# Nanobody variants against a Bifidobacterium helix-turn-helix regulator

A site built from helices and loops presents nonpolar side chains, charges and exposed backbone close together. A binder must displace water from this mixed surface without leaving polar groups buried and unpaired. Here the target is a helix-turn-helix transcriptional regulator from Bifidobacterium, possibly a single domain of it, and the binder is a nanobody (VHH).

Target sequence: MTGRLLTPDEAAGMLGITPKTLANKRSTGGGPKYIKLGPPPADGHRDNRPVRYTPQALADWMESMGRTRPLWRE

Starting nanobody: QLQLVESGGGLVQAGGSLRLSCTASGSIFNMGWFRQGPGKEREFVASIRWSDGITYYADSVKGRFTISRDNAKNTLYLQMNSLKSEDTAVYYCAAIGRSGGVPISFHWGKGTRVTVSS

This is the structural model for those sequences.
């Protein structure tokens, strides 16, 4: 399992937040950019497509949160 | 490119302890441990933010496992105590990091096998 995309559980773990918190950010905005796999749903149907995250999207979001204190410096 | 080298896996009796290590060869943003048990999907175990040491644990290991780091050695550790047969898995080191001038990327180690006997 060496793909370049992360599942929501993988992304949440690497970000240090819960999967529920990450899901809330998908709904409200303000979280990392994400991708929906597969074709868009038919009109009137729920969008149940799997969510994935790129490493760059996670890094960008972490950088934006820590603007006054770089996340990768010691 | 960022390289991750795990070690420390092995066979251990239930109730026992084991310490995993993972050394990274590049600049680290975050690191963590994942595992894949027999016939199961890969699952998150623990992570640590490299800059300030904030940790996060999956509920299934909280209180038994401790993630830690050594900045000078660019090394991640996982101390596993009170091991159960359910902890049997290949453990993978994972990192978000940068190597040279390339974009930030997500990297996996090759994995280290942990077997917990009853």
């Amino acid at each position: 399992m060496t793909g370049r995309l992360l599942t929501p559980d993988e992304a949440a773990g690497m970000l240090g937040i819960t999967p529920k918190t990450l899901a809330n950010k998908r709904s409200t905005g303000g979280g990392p950019k994400y991708i929906k796999l597969g074709p868009p749903p038919a009109d009137g149907h729920r969008d149940n497509r799997p969510v994935r995250y790129t490493p760059q999207a996670l890094a960008d979001w972490m950088e934006s949160m820590g603007r006054t204190r770089p996340l990768w410096r010691e | 490119q960022l390289q991750l080298v795990e070690s420390g896996g092995g066979l251990v009796q239930a109730g026992g302890s084991l310490r995993l290590s993972c050394t990274a060869s590049g600049s680290i943003f975050n690191m963590g441990w994942f595992r894949q048990g027999p016939g199961k999907e890969r699952e998150f175990v623990a992570s640590i933010r490299w800059s300030d040491g904030i940790t996060y644990y999956a509920d299934s290991v909280k209180g038994r496992f401790t993630i830690s780091r050594d900045n000078a050695k660019n090394t991640l550790y996982l101390q596993m105590n009170s091991l159960k047969s359910e902890d049997t898995a290949v453990y993978y080191c994972a990192a978000i990091g940068r190597s040279g001038g390339v974009p930030i990327s997500f990297h996996w180690g090759k994995g280290t096998r942990v077997t917990v006997s009853s």

All structures and outcomes are computed predictions, and none comes from an experiment. Each trial mutates the incumbent, the best design up to that point. Numbering is sequential along each chain rather than by an antibody scheme, and residues belong to the nanobody unless marked as the target's.

## Aromatic and nonpolar positions around the binding loops

Trial 1 puts glutamate in place of Trp50 and glutamine in place of Phe106. The starting design cannot be placed reliably on the target, so the original contacts are unknown. Computed against it, the pair is negative for binding. The variant has no dependable pose either, leaving the result without a structural explanation.

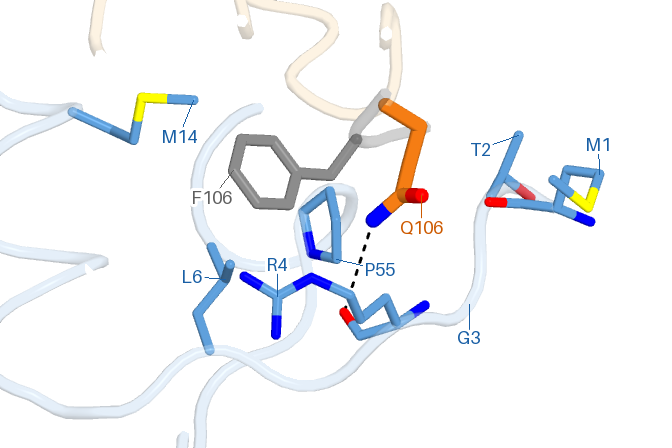
Glutamine (orange) in place of Phe106 (gray), with target residues in blue, including Arg4, Leu6, Met14 and Pro55. Dashes in these pictures mark polar contacts in a single prediction; some don't hold up in repeat predictions, and the text doesn't count them.

Trial 2 places histidine at Phe29 and valine at Gly32, again with no known contacts to start from. Against the incumbent, this variant loses on predicted affinity. Its placement remains uncertain, so neither the added polarity nor the added bulk can be blamed.

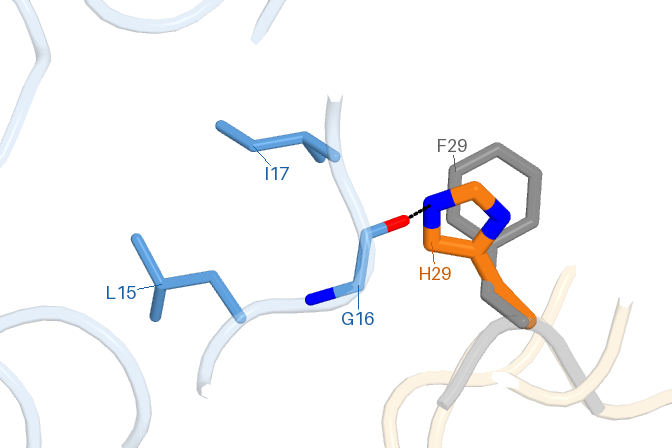
Histidine in place of Phe29, with target Leu15, Gly16 and Ile17 and the old binder overlaid on the new pose.

Trial 3 introduces tryptophan in place of Ile96 and tyrosine in place of Phe106, whose partners are likewise unresolved. Affinity is predicted to sink below the incumbent's. No reliable contacts emerge to explain this, and the starting design stays.

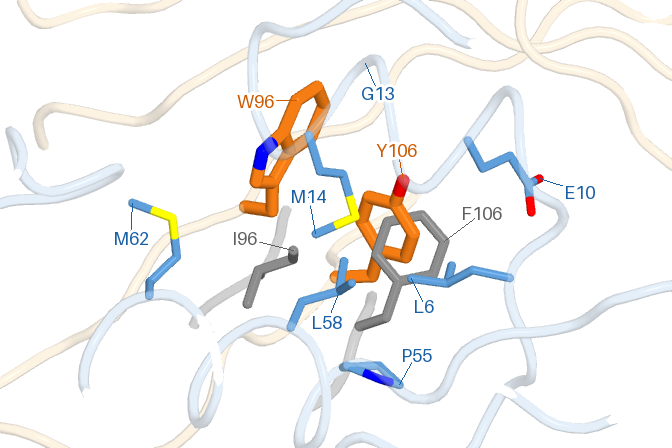
Tyrosine in place of Phe106 and tryptophan in place of Ile96, with target Leu6, Met14, Pro55, Leu58 and Met62.

Trial 4 combines tyrosine in place of Phe106 with leucine in place of Ile104, on the same unplaced design. The computed comparison is positive for binding, and both mutations enter the incumbent. A defined pose appears: Leu104 rests against target Pro55 and Gln56, and Tyr106 against target Arg4, Leu6, Glu10 and Pro55. Leucine branches farther from the backbone than isoleucine and may fit this helix better, although neither mutation is tested alone.

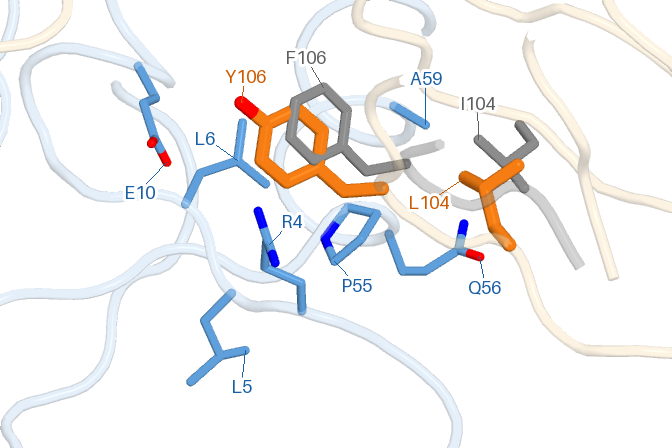
Tyrosine in place of Phe106 and leucine in place of Ile104, with target Arg4, Leu6, Glu10, Pro55 and Gln56.

## The target's Gly13 to Ile17 segment

Trial 5 puts arginine in place of Ser47, which hydrogen-bonds to the backbone of target Gly13, and asparagine in place of Tyr56, which lies against target Gly16. The variant loses to the incumbent on modelled affinity. In a shifted pose, Arg47 meets target Met14 without the hydrogen bond, and Asn56 only grazes target Gly16. New packing of Arg42 on target Glu10 and Tyr106 on target Met14 does not compensate. Glycines leave the backbone accessible, which plausibly suits a small hydroxyl and a flat ring better.

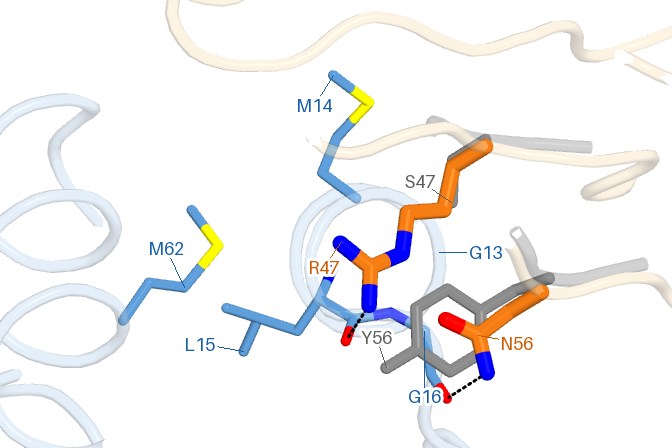
Arginine in place of Ser47 and asparagine in place of Tyr56, with target Gly13, Met14 and Gly16.

Trial 6 tests arginine in place of Tyr56, the partner of target Gly16, and aspartate in place of Tyr106, which covers target Arg4, Leu6, Glu10 and Pro55. Expected affinity falls below the incumbent's. The pose moves, allowing Arg56 to hydrogen-bond to the target backbone at Ile17 and Arg42 to do so at target Gly3 and Leu5. However, Asp106 finds no lasting partner, and Leu104 leaves target Gln56. Trading a ring for a carboxylate near nonpolar and acidic groups may cost more than these bonds return.

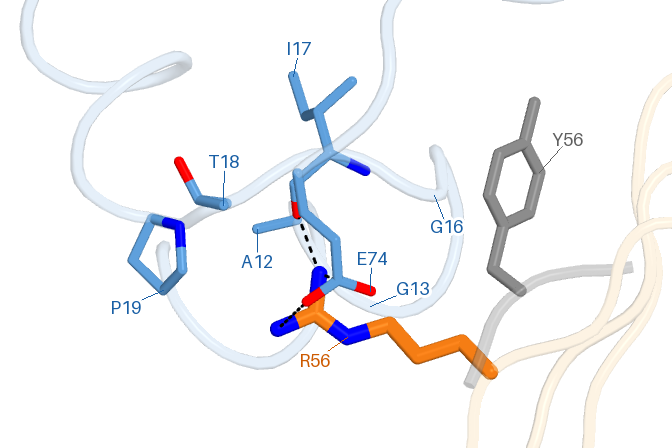
Arginine in place of Tyr56, with target Gly13, Gly16, Ile17 and Thr18.

## Target Met14 and the neighbouring helix

Trial 7 puts isoleucine in place of Asn30 and glycine in place of Val102. Asn30 touches target Met14 and hydrogen-bonds to its backbone, whereas Val102 has no consistent contact. Computed against the incumbent, the pair is strongly positive for binding, and both are carried forward.

Ile30 gives up the hydrogen bond and nestles against target Met14, Leu15 and Met62. As the pose adjusts, Phe44 and Ser47 reach target Met14, and Arg42 bonds to the backbone of target Leu5. Phe29, Ile96 and Leu104 lose contact with target Ala59, Met14 and Gln56, respectively. A hydrocarbon side chain probably suits this greasy patch better than an amide, but Gly102 may also help by letting its loop relax.

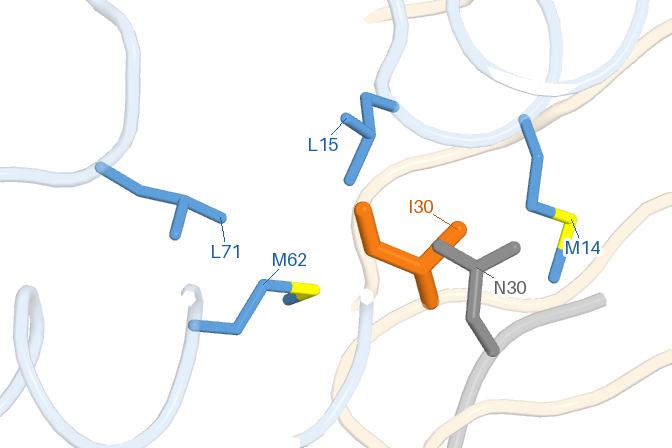
Isoleucine in place of Asn30, with target Met14, Leu15, Met62 and Leu71.

Trial 8 introduces leucine in place of Arg49, which has no stable partner, and methionine in place of Ala95, which brushes target Met14. The variant roughly ties on predicted affinity, so the incumbent stays. Leu49 reaches target Trp72, while Met95 still only skims target Met14. The added contact may be too peripheral to matter.

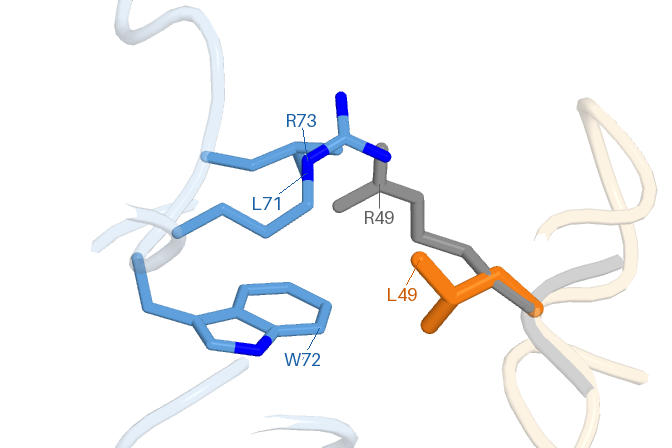
Leucine in place of Arg49, with target Leu71, Trp72 and Arg73.

Trial 9 puts valine in place of the unengaged Arg49 and tyrosine in place of Ile96, which sits against target Leu58, Ala59 and Met62. Affinity is expected to sink far below the incumbent's. The variant can no longer be positioned with confidence. A likely cause is that tyrosine is too bulky for the space against the helix, though valine may contribute.

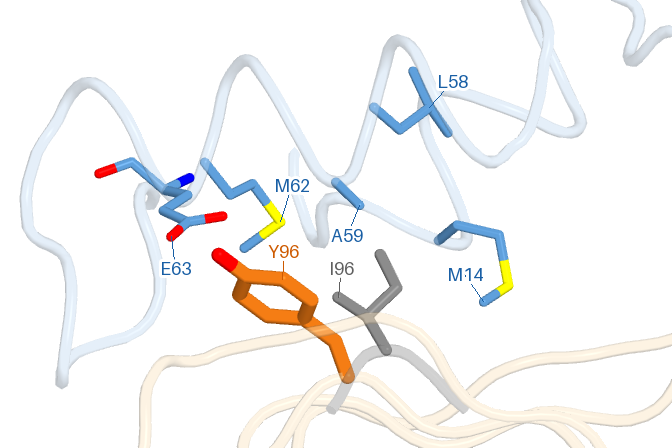
Tyrosine in place of Ile96, with target Met14, Leu58, Ala59 and Met62.

Trial 10 tests valine in place of Ala95, at the edge of target Met14, and glycine in place of Arg98, which forms a salt bridge with target Glu63. The computed result is strongly negative for binding. Val95 adds no contact, and Gly98 cannot keep the bridge. Leu104 also loses its backbone hydrogen bond to target Gln56 and its packing on target Ala59, while Phe44 leaves target Met14. The charge pair may therefore help hold the surrounding loop in position.

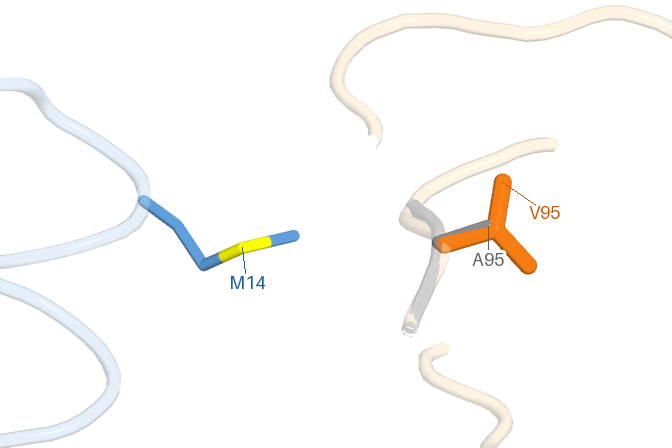
Valine in place of Ala95, with target Met14 and the old binder overlaid on the new pose.

Trial 11 puts tryptophan in place of Arg49, still without a firm partner, and isoleucine in place of Ala94, which contacts target Met14. Against the incumbent, the variant loses heavily on predicted affinity. Trp49 bonds to the backbone of target Leu15 and spreads over target Leu15, Met62, Thr68, Arg69 and Pro70, and Ile96 gains target Met14. Yet Phe34, Tyr56 and Trp108 part from target Met14, Ile17 and Leu6, respectively. Added bulk at either position may pry apart established packing that is worth more than the new contacts.

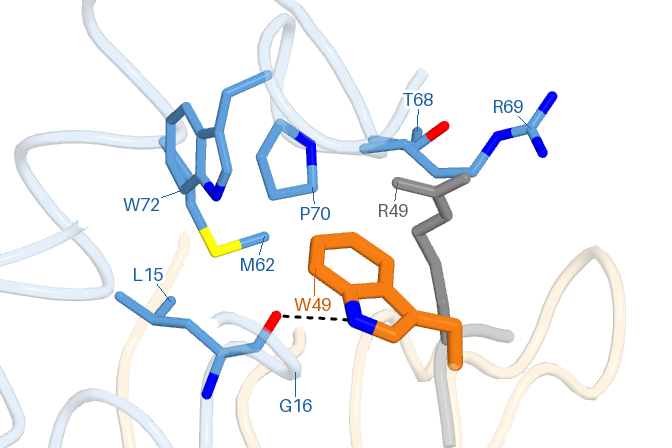
Tryptophan in place of Arg49, with target Leu15, Met62, Thr68, Arg69 and Pro70.

Trial 12 introduces valine in place of Ile30, which touches target Met14, Leu15 and Met62, and phenylalanine in place of Tyr106, now against target Leu6, Met14 and Pro55. Predicted affinity rises above the incumbent's, and both mutations are kept. Val30 retains target Met14 and Met62, and Phe106 retains target Met14 and Pro55. Ile96 gains contact with target Met14 as Phe44 loses it. The slightly smaller side chains may allow closer seating around this methionine, but their contributions cannot be separated.

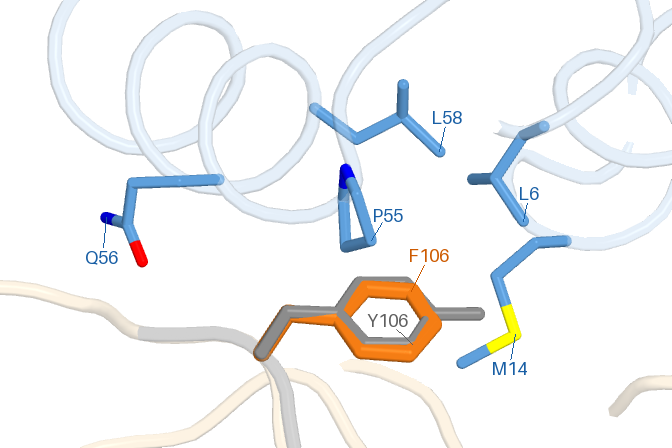
Phenylalanine in place of Tyr106, with target Leu6, Met14 and Pro55.

## The flanks at target Gly13, Met62 and Glu63

Trial 13 puts aspartate in place of Ser47 and leucine in place of Arg49. Ser47 bonds to the backbone of target Gly13 and touches target Met14, while Arg49 grazes target Trp72. Computed against the incumbent, the pair is strongly negative for binding. No trustworthy pose remains. Because Leu49 is tolerated in trial 8, suspicion falls on aspartate, whose charged side chain cannot donate a hydrogen bond and is costly to bury.

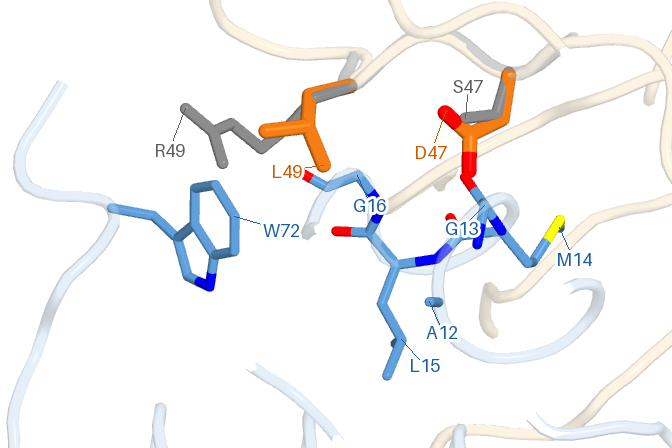
Aspartate in place of Ser47 and leucine in place of Arg49, overlaid on the earlier pose, with target Gly13, Met14 and Trp72.

Trial 14 tests lysine in place of Arg98, the salt-bridge partner of target Glu63, and threonine in place of Leu104. That leucine lies on target Ala59, Met62 and Glu63, and its backbone hydrogen-bonds to target Gln56 and Glu63. The variant loses by a wide margin on modelled affinity. Lys98 makes no persistent contact, Thr104 keeps only target Ala59, and Arg42, Ser47 and Ile96 also shed contacts. Positive charge may be insufficient without arginine's reach and geometry, and threonine may be too short and polar to cover the helix.

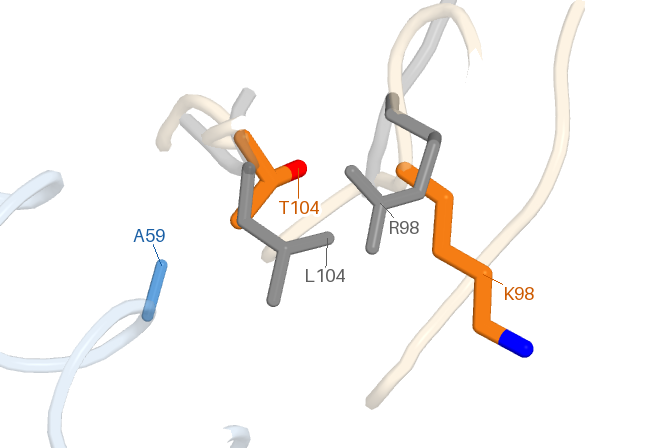
Threonine in place of Leu104 and lysine in place of Arg98, with target Ala59 and the old binder overlaid on the new pose.

Trial 15 puts leucine in place of Phe29, which leans on target Met62, and alanine in place of Gly32, which scarcely reaches target Met14. Affinity is predicted to stay about level, and the incumbent is retained. Leu29 preserves the contact with target Met62. Ala32 settles on target Met14 as Val30 and Ser47 withdraw from it, suggesting that packing is merely redistributed.

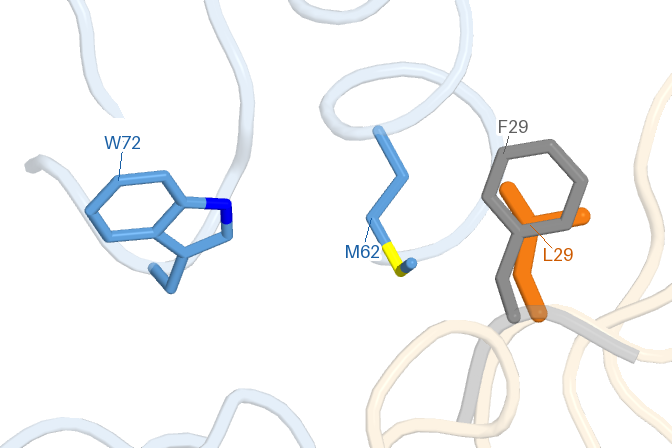
Leucine in place of Phe29, with target Met62 and Trp72.

Trial 16 introduces valine in place of Ile96, which spans target Met14, Leu58, Ala59 and Met62, and tryptophan in place of Ser105, which lightly touches target Gln56 and Ala59. The computed comparison is strongly negative for binding. The nanobody shifts, bringing Val96 to target Pro55 and Trp105 to target Arg4. Phe29 and Leu104 gain contacts, but Arg42, Phe44 and Ser47 lose theirs with target Leu5, Glu10 and Met14, respectively. Either the shortened side chain or the large new ring could drive the displacement.

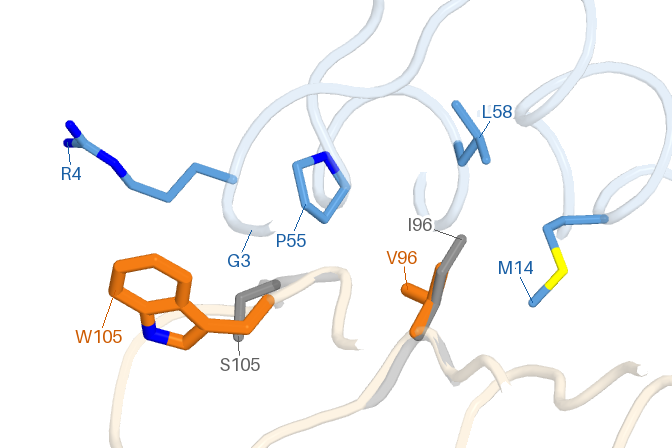
Valine in place of Ile96 and tryptophan in place of Ser105, with target Arg4, Met14 and Pro55 and the old binder overlaid on the new pose.

## The whole interface

The best design overall comes from trial 12. It carries valine in place of Asn30, glycine in place of Val102 and leucine in place of Ile104. Its predicted binding is far better than that of the start, and its interface is modelled with confidence.

Final nanobody: QLQLVESGGGLVQAGGSLRLSCTASGSIFVMGWFRQGPGKEREFVASIRWSDGITYYADSVKGRFTISRDNAKNTLYLQMNSLKSEDTAVYYCAAIGRSGGGPLSFHWGKGTRVTVSS

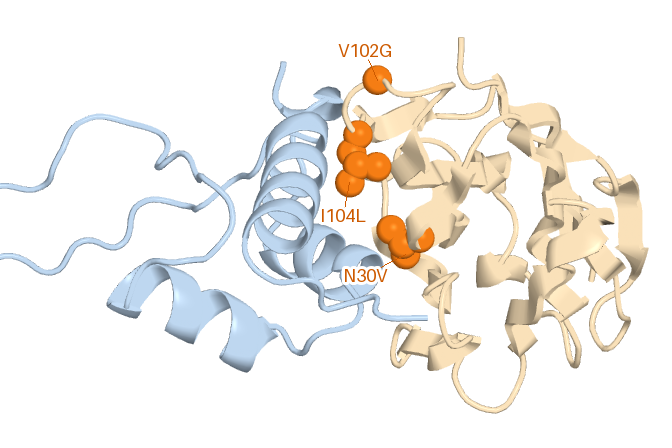
The final complex, with the target in pale blue, the nanobody in pale orange and side chains that differ from the start as orange spheres.

The predictions favor closely fitted nonpolar side chains around target Met14 and along the target helix from Pro55 to Met62. Val30, Ile96, Leu104 and Phe106 supply these, supported by Phe34, a small Ala94, phenylalanine or leucine at position 29, and Trp108 on target Leu6. Around this core, they favor a small hydrogen-bond donor at position 47 for target Gly13, an aromatic ring at 56 over target Gly16, and arginines at 42 and 98 for target Glu10 and Glu63.

Because the mutations come in pairs, the cautions about single positions are inferences. The predictions disfavor charge at position 47, large aromatic rings at 96, polar nonaromatic residues at 106, and replacement of Arg98. They also disfavor bulky additions that gain contacts at the rim while loosening the existing packing.